# Nanobody variants against the PPIase domain of FK506-binding protein 5

The target was the FKBP-type PPIase domain of FK506-binding protein 5 from Dictyostelium discoideum.

Target sequence: GDRVSIKYAGWLENNQRVGSLFDSNLQSETPFRFVVGEGKVIKGWDLGVIGMRKSAKRILVIPSELAYGKKGHSTIPPNTNLIFDLEVTGSK

Starting nanobody, numbered sequentially along the chain: QVQLQESGGGLVQAGGSLRLSCTTSGFTSNIRLLSWFRQAPGEEREFVGEIYVLGNSPRYADSVKGRFTISRDNAKNTFYLQMNSLKTEDTAVYYCARLPSPAVLPRLENYDPWGQGTQVTVSS

Predicted structure:
């Protein structure tokens, strides 16, 4: 239920290794904000940020079932796991 | 805040071409995925195509593949939708919209912001 602000970098996982970078907001003027558990973001984010405090960092390895699954999205192929380096910069 | 404004719509004969622009302003570094949608009267907004900024890899709806091309000009903070071989069924209001992060699910309510739209009318 909390609103979190995050900075992140995200990679495709390729054969259990870090693959291509597909997105990052580390260069953005403002962090990305969302309300945890509202289903607005991929489920791996909603679950993965539970209990993170301000300034906390996590590496999330998100199976495709908790990301974009069989359909994929944009540059993210079907059935692709994701790796995120996430930092919570604010929590409400 | 990111702001989006479409331009370039108009009346064009079938078989013709038209280029739409989506001019961006504000915190434009927050644009990761820019999408084009269209809406004909009485219908829901329909996905047309999108471009992922970092990878510069456009993706298109099947109905427009081979006819429409998305590109960008970073110096002008503008994304383009080049529409070729236009058909009467392409008549619609065209919108550009941003999905705030690739981690955000691509539901219509999750795009923020939307442009105000530009009318494209294709006459036979």
């Amino acid at each position: 239920g909390d609103r979190v602000s995050i900075k992140y970098a995200g990679w495709l996982e390729n054969n259990q290794r870090v693959g291509s970078l597909f997105d990052s907001n580390l260069q953005s003027e403002t962090p990305f904000r969302f309300v945890v558990g509202e289903g607005k973001v991929i489920k791996g984010w909603d679950l993965g940020v539970i209990g993170m405090r301000k300034s906390a960092k996590r590496i999330l390895v998100i199976p495709s079932e908790l990301a974009y699954g069989k359909k994929g999205h944009s540059t993210i192929p079907p059935n692709t796991n994701l790796i995120f380096d996430l930092e919570v910069t604010g929590s409400k | 805040q990111v702001q989006l404004q479409e331009s370039g719509g108009g009346l064009v004969q079938a078989g013709g071409s038209l280029r739409l622009s989506c001019t961006t302003s504000g915190f434009t570094s927050n644009i990761r995925l820019l999408s084009w949608f269209r809406q004909a009267p009485g219908e829901e907004r329909e996905f047309v195509g999108e471009i992922y900024v970092l990878g510069n890899s456009p993706r298109y709806a099947d109905s427009v593949k081979g006819r429409f091309t998305i590109s960008r000009d970073n110096a002008k903070n503008t994304f383009y939708l080049q529409m070729n071989s236009l058909k009467t069924e392409d008549t619609a209001v065209y919108y550009c919209a941003r999905l705030p992060s690739p981690a955000v699910l691509p539901r219509l309510e999750n795009y923020d912001p939307w442009g105000q739209g530009t009318q494209v009318t294709v006459s036979s």

All structures and binding effects described here were predicted by computation, not measured in a laboratory.

## Y52K and S101M

The Y52K/S101M variant was predicted to be a weaker binder than the starting parent sequence. It put a positive charge in CDR2 and a longer, nonpolar side chain in CDR3. Neither sequence could be placed reliably on the target, so contacts offered no explanation.

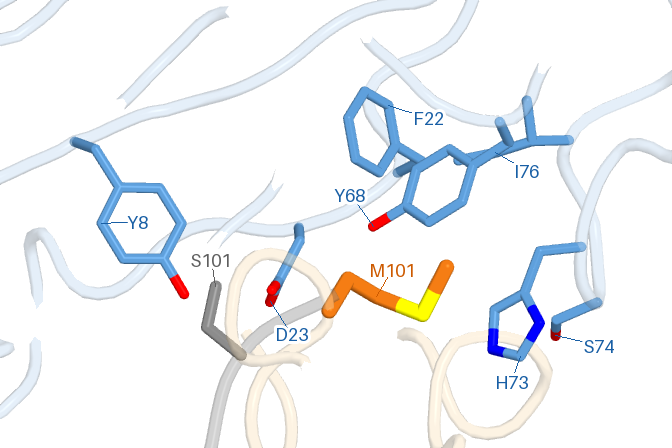
S101M, with the old side chain gray, the new one orange and target residues including Tyr8, Phe22 and Tyr68 blue. These views use one predicted model apiece and draw its polar contacts as dashes; only those that persist from model to model count as bonds in the text.

## L33N and L105S

L33N with L105S was predicted to reduce affinity compared with the parent sequence. Leucines in CDR1 and CDR3 became polar residues. Losing hydrophobic surface may have mattered, but the binding geometry was uncertain both before and after.

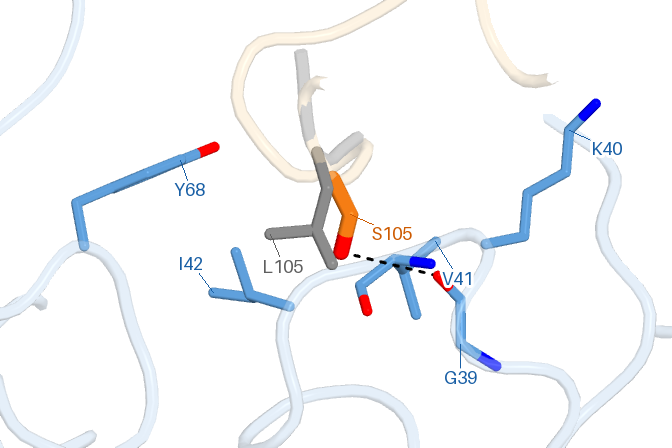
L105S with target residues Lys40, Val41, Ile42 and Tyr68.

## S101W and P106Y

Modelling indicated that binding would probably be compromised if S101W and P106Y were made. Both put large aromatic rings into CDR3. The design found no dependable orientation, leaving the cause unclear.

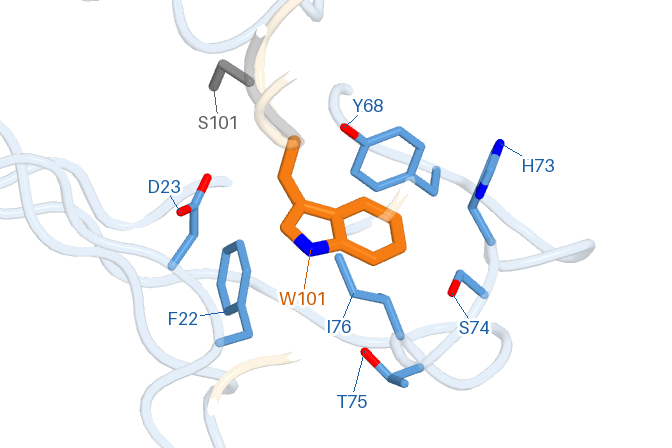
S101W with target residues Phe22, Asp23, Tyr68 and His73.

## E50A and Y52F

For predicted binding, E50A with Y52F was harmful. CDR2 lost a negative charge and a hydroxyl while keeping its ring at position 52. There were again no trustworthy contacts to compare, and the starting nanobody remained the parent sequence.

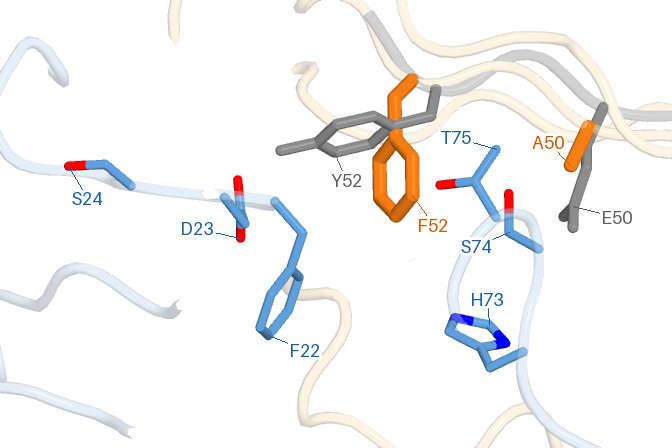
Y52F and E50A with target residues Phe22, Asp23, His73 and Ser74.

## P102L

Introduced into the parent sequence, P102L produced a large gain in predicted binding. The nanobody now took a defined position, with CDR3 Leu102 resting against target Phe22 and Asp23 and its backbone hydrogen-bonded to target Asp23 and Tyr68. Proline restricts the backbone and lacks an amide hydrogen, so leucine probably helped through both main-chain bonding and greater hydrophobic reach. The edit was carried forward.

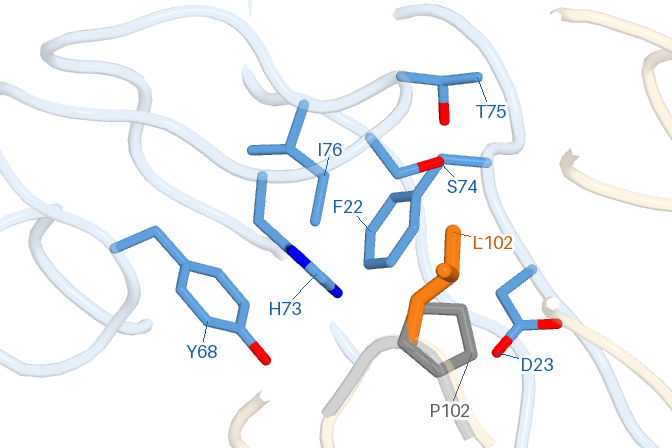
P102L with target residues Phe22, Asp23, Tyr68 and Ile76.

## Y52A and N56G

Y52A with N56G rendered the binder far more potent in predicted binding. In CDR2, Tyr52 had hydrogen-bonded to target Asp23 and the Phe22 backbone, whereas Ala52 only grazed target Ser74 and Thr75. Gly56 brushed target Thr75, where asparagine had made no lasting contact.

Binder Asn30 lost its hydrogen bond to target Thr30, but binder Leu54 gained packing against target Leu21, Phe22 and Asp23. The smaller residues may have let CDR2 settle onto that patch. Both edits joined the parent sequence.

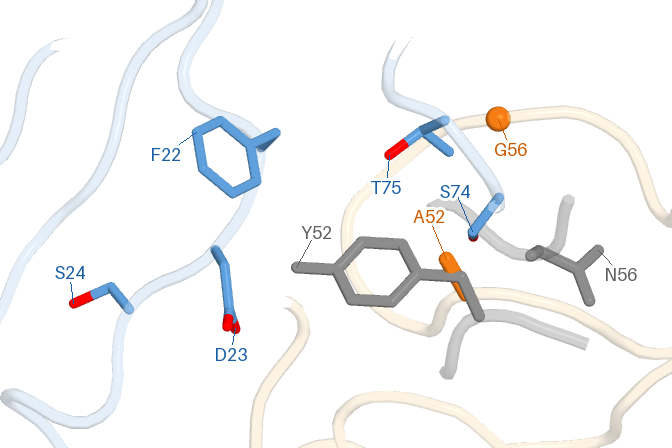
Y52A and N56G with target residues Phe22, Asp23, Ser74 and Thr75.

## N30T and L33I

The N30T/L33I variant was computed to be a stronger binder than the parent sequence. In CDR1, position 30 stayed in only light contact, while packing at position 33 moved from target Ser74 to His73. Binder Phe27 also came to rest on target Glu29 and Thr30, and binder Ser29 hydrogen-bonded to target Ser28. The two beta-branched residues may have reshaped the loop, and both were kept.

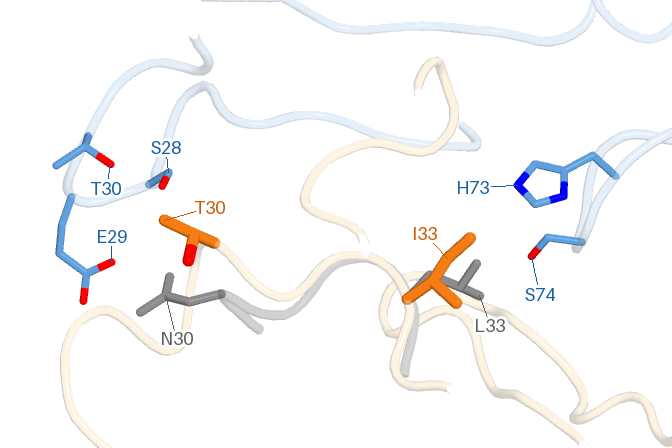
L33I and N30T with target residues Ser28, Glu29, Thr30, His73 and Ser74.

## A103I and L105V

A103I with L105V was predicted to reduce affinity sharply compared with the parent sequence. In CDR3, Ala103 had fitted against target Ile42 and Trp45, and Leu105 against target Lys40, Val41, Ile42 and Tyr68. Both had formed backbone-to-backbone hydrogen bonds with the target. The design lost its defined placement, perhaps because branching near the main chain disturbed this close pairing.

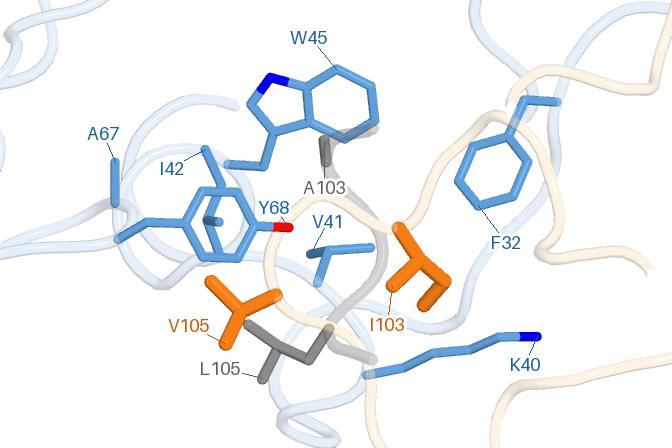
A103I and L105V laid onto the parent pose, with target Lys40, Ile42, Trp45 and Tyr68.

## R59N and N110D

Were R59N and N110D made, binding would probably be badly compromised. In CDR2, Asn59 lost the arginine's packing against target Ser74. In CDR3, Asp110 traded a hydrogen bond to the backbone of target Lys40 for a salt bridge with its side chain, and binder Val104 stopped packing on that lysine. The new charge pair apparently could not offset the losses.

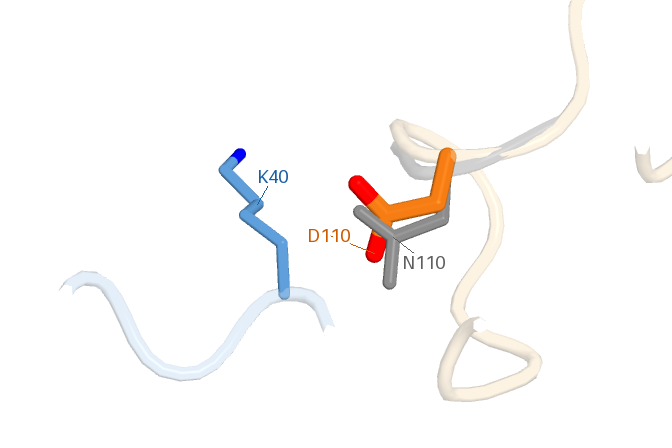
N110D with target Lys40.

## I33L and L102P

I33L with L102P was harmful to modelled binding. Binder Leu33 only skimmed target His73 and Ser74. Binder Pro102 still lay against target Phe22 and Asp23, but lost the packing on Ile76 and the backbone hydrogen bond to Asp23. This agreed with the earlier preference for leucine at 102, although the two edits were not separated here.

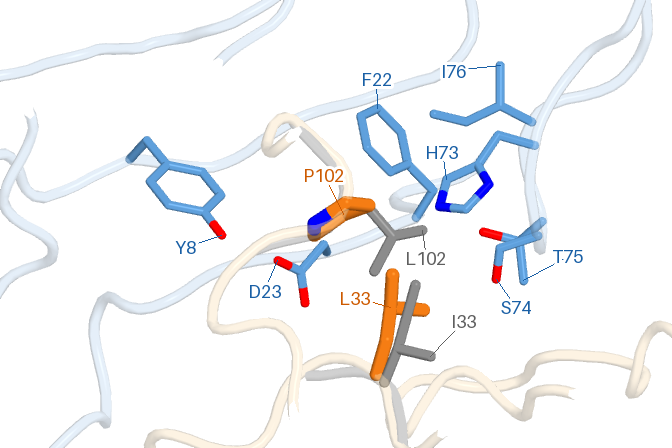
L102P and I33L with target residues Phe22, Asp23, His73 and Ile76.

## E50N and L105Y

In the parent sequence, E50N and L105Y produced a loss in predicted binding. Binder position 50 gave up its faint contact with target His73 and Ser74. Binder Tyr105 kept the backbone bond to target Lys40 and added a hydrogen bond to the Lys43 backbone, but no longer packed on Lys40. Binder Asn110 also lost its bond there, suggesting a poorer fit around that lysine.

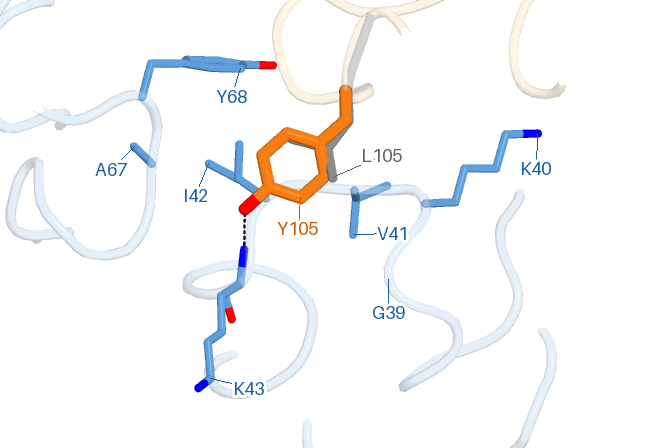
L105Y with target residues Lys40, Ile42, Lys43 and Tyr68.

## A52Y

A52Y rendered the binder far less potent in predicted binding. The restored tyrosine regained its hydrogen bonds to target Asp23 and the Phe22 backbone. However, binder Leu54 lost its packing on target Leu21 and Phe22, as did binder Arg32 on target Asp23. This single edit suggested that the ring cost more in neighbouring packing than its own bonds returned.

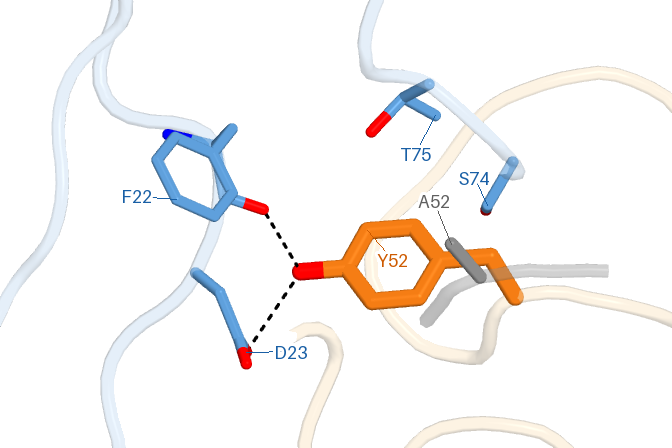
A52Y with target residues Phe22, Asp23, Ser74 and Thr75.

## F27Y and S101R

The F27Y/S101R variant was predicted to be a much weaker binder than the parent sequence. Binder Phe27 had lain against target Glu29 and Thr30, while binder Ser101 had sat against target Tyr8 and Phe32, hydrogen-bonded to the tyrosine. No reliable complex emerged. Arginine may have been too large for that aromatic site, though the added hydroxyl at 27 could also have contributed.

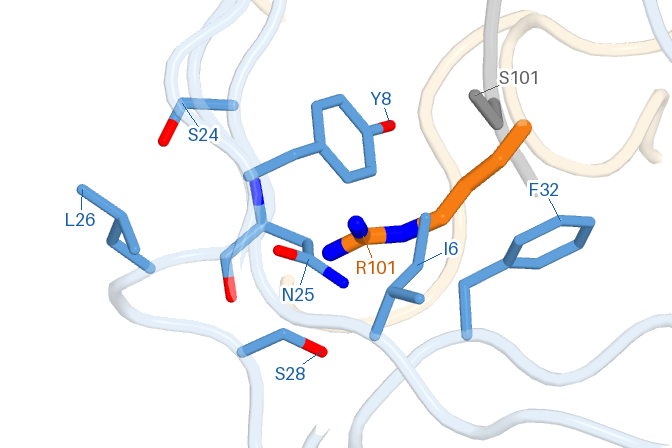
S101R laid onto the parent pose, with target Tyr8, Ser24 and Phe32.

## L102R and L105Y

Compared with the parent sequence, L102R with L105Y was expected to reduce affinity greatly. Both packing leucines of CDR3 were replaced, and the binding geometry became uncertain. Tyr105 had allowed a defined complex alongside E50N, so the charge placed near target Phe22 and Ile76 was a plausible, unproven cause.

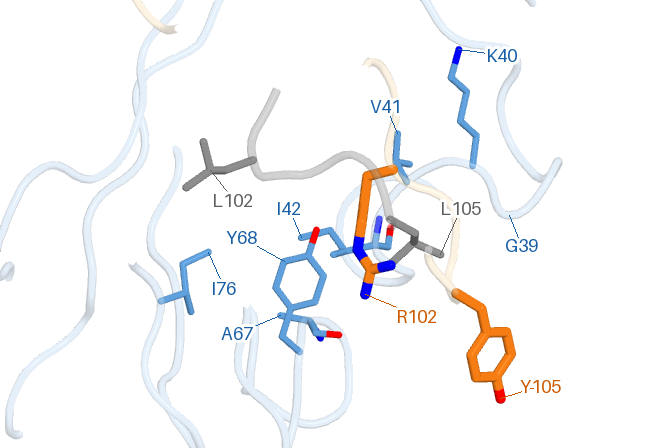
L102R and L105Y laid onto the parent pose, with target Lys40, Ile42, Tyr68 and Ile76.

## I33L and P100L

With I33L and P100L, binding would probably be essentially untouched. In CDR3, Leu100 lay against target Phe32 as proline had, suggesting that either nonpolar residue suited this site. Binder Leu33 made only glancing contacts, and binder Ser29, Leu102 and Asn110 each lost an interaction, so the contacts did not fully explain the even result. The parent sequence was retained.

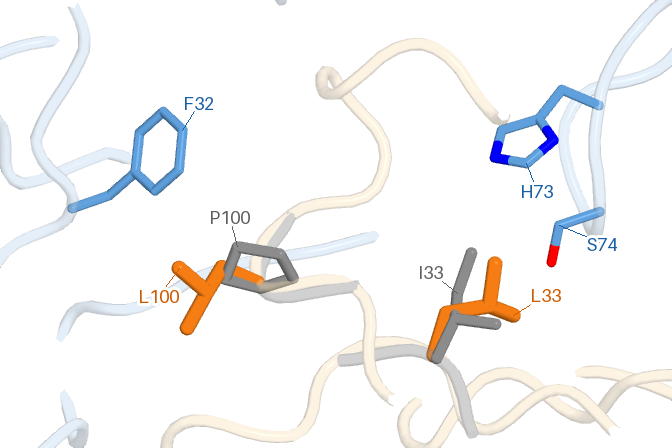
P100L and I33L with target residues Phe32, His73 and Ser74.

## L102M and V104R

For computed binding, L102M with V104R was very harmful. Binder Val104 had packed between target Phe32 and Lys40, with its backbone bonded to target Tyr68. The design had no settled orientation. Arginine may have crowded the site or repelled the lysine, and flexible methionine may have replaced leucine's packing poorly.

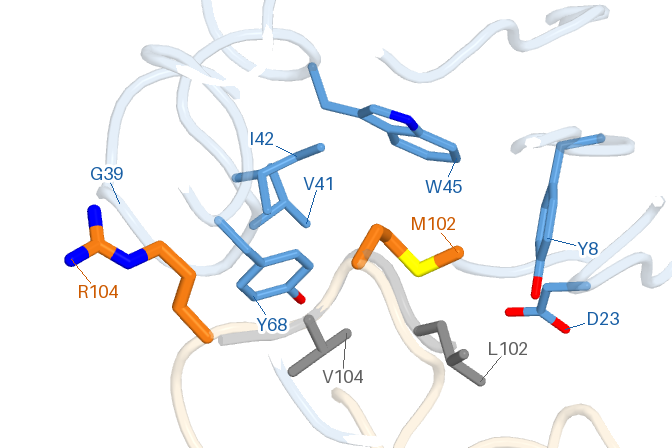
L102M and V104R with target residues Tyr8, Asp23, Val41, Trp45 and Tyr68.

## T28I and L105H

Introduced together, T28I and L105H produced a large loss in predicted binding. CDR1 Thr28 had scarcely reached target Glu29, whereas CDR3 Leu105 had been well packed. The design could not be placed with confidence. A polar ring beside target Val41 and Ile42 seemed the likelier problem, but neither edit was tested alone.

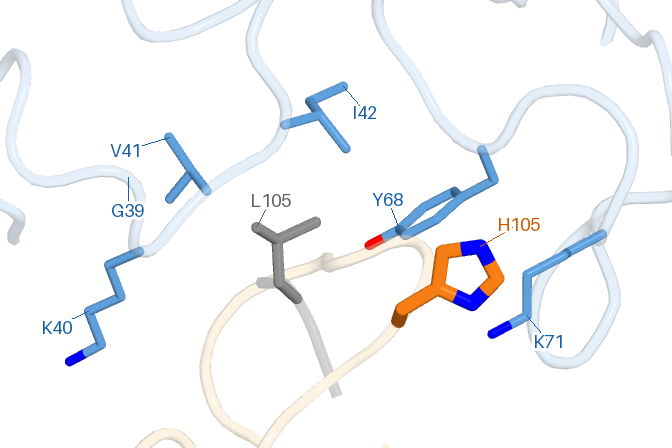
L105H laid onto the parent pose, with target Lys40, Val41, Ile42 and Tyr68.

## I33W and L54K

I33W with L54K left the binder far less potent in modelled binding. Binder Trp33 covered target His73 and Ser74, but Lys54 lost the leucine's hold on target Leu21, Phe22 and Asp23. Binder Phe27, Ser29 and Ala103 also lost contacts. Lysine probably suited the partly hydrophobic patch poorly, and the bulky tryptophan may have shifted the loops.

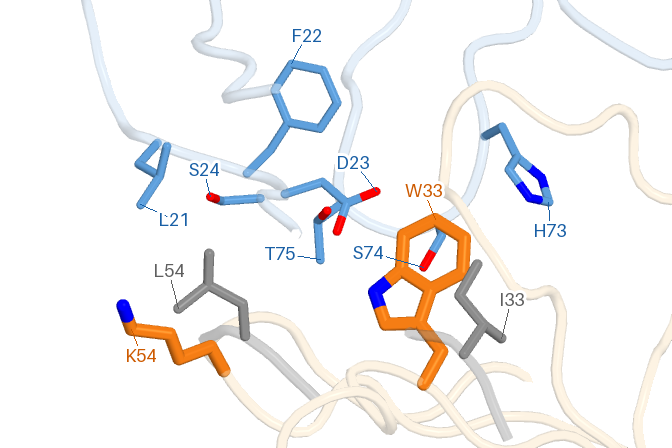
L54K and I33W with target residues Leu21, Phe22, Asp23, His73 and Ser74.

## F27T and L99D

The F27T/L99D variant was predicted to bind much more weakly than the parent sequence. Binder Thr27 only brushed target Thr30, losing the ring's packing there and on target Glu29. In CDR3, position 99 stayed in marginal contact with target His73. Lost CDR1 packing, a new charge at the base of CDR3, or both could have been responsible.

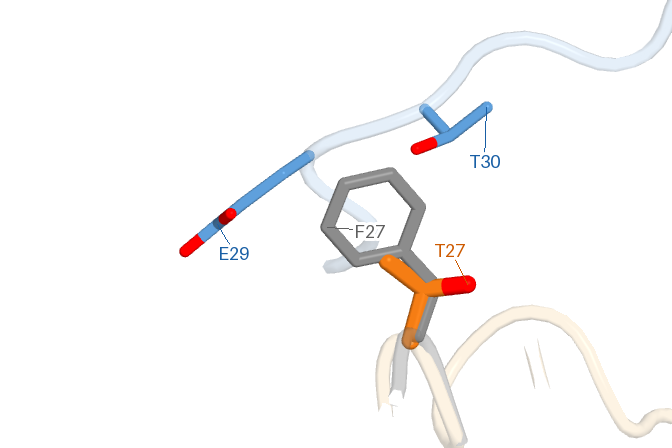
F27T with target residues Glu29 and Thr30.

## N30T, L33I, Y52A, N56G and P102L together

The best design overall carried these five edits and was predicted to bind far better than the starting nanobody, with a confidently modelled interface.

Final sequence: QVQLQESGGGLVQAGGSLRLSCTTSGFTSTIRILSWFRQAPGEEREFVGEIAVLGGSPRYADSVKGRFTISRDNAKNTFYLQMNSLKTEDTAVYYCARLPSLAVLPRLENYDPWGQGTQVTVSS

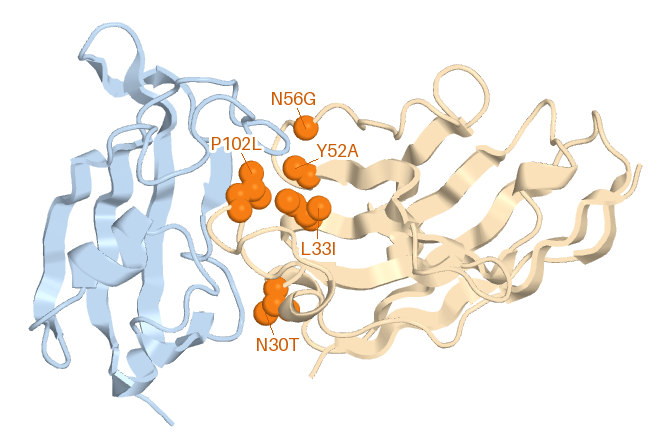
The whole final complex, with the target pale blue, the binder pale orange and side chains that differ from the start as orange spheres.

The predictions favored an interface centred on CDR3, with the binder's main chain at 102 to 105 hydrogen-bonded to target Asp23, Tyr68, Ile42 and Lys40. Leucines at 102 and 105 supplied hydrophobic packing, alongside small residues at 101 and 103 and a compact valine at 104. Position 100 appeared to accept proline or leucine, and neutral Asn110 bonded to the target backbone.

In CDR2, the predictions favored a small residue at 52 with leucine at 54 against target Leu21 and Phe22, and Arg59 reaching target Ser74. In CDR1, they favored phenylalanine at 27 and isoleucine at 33, with binder Arg32 forming a salt bridge to target Asp23.

The clearest things to avoid were proline at 102 and tyrosine at 52. Paired edits also argued, less directly, against added bulk at 101 and 103, positive charge at 54, 102 and 104, and replacing Leu105. A new hydrogen bond or salt bridge did not improve predicted binding in the designs that lost neighbouring hydrophobic packing.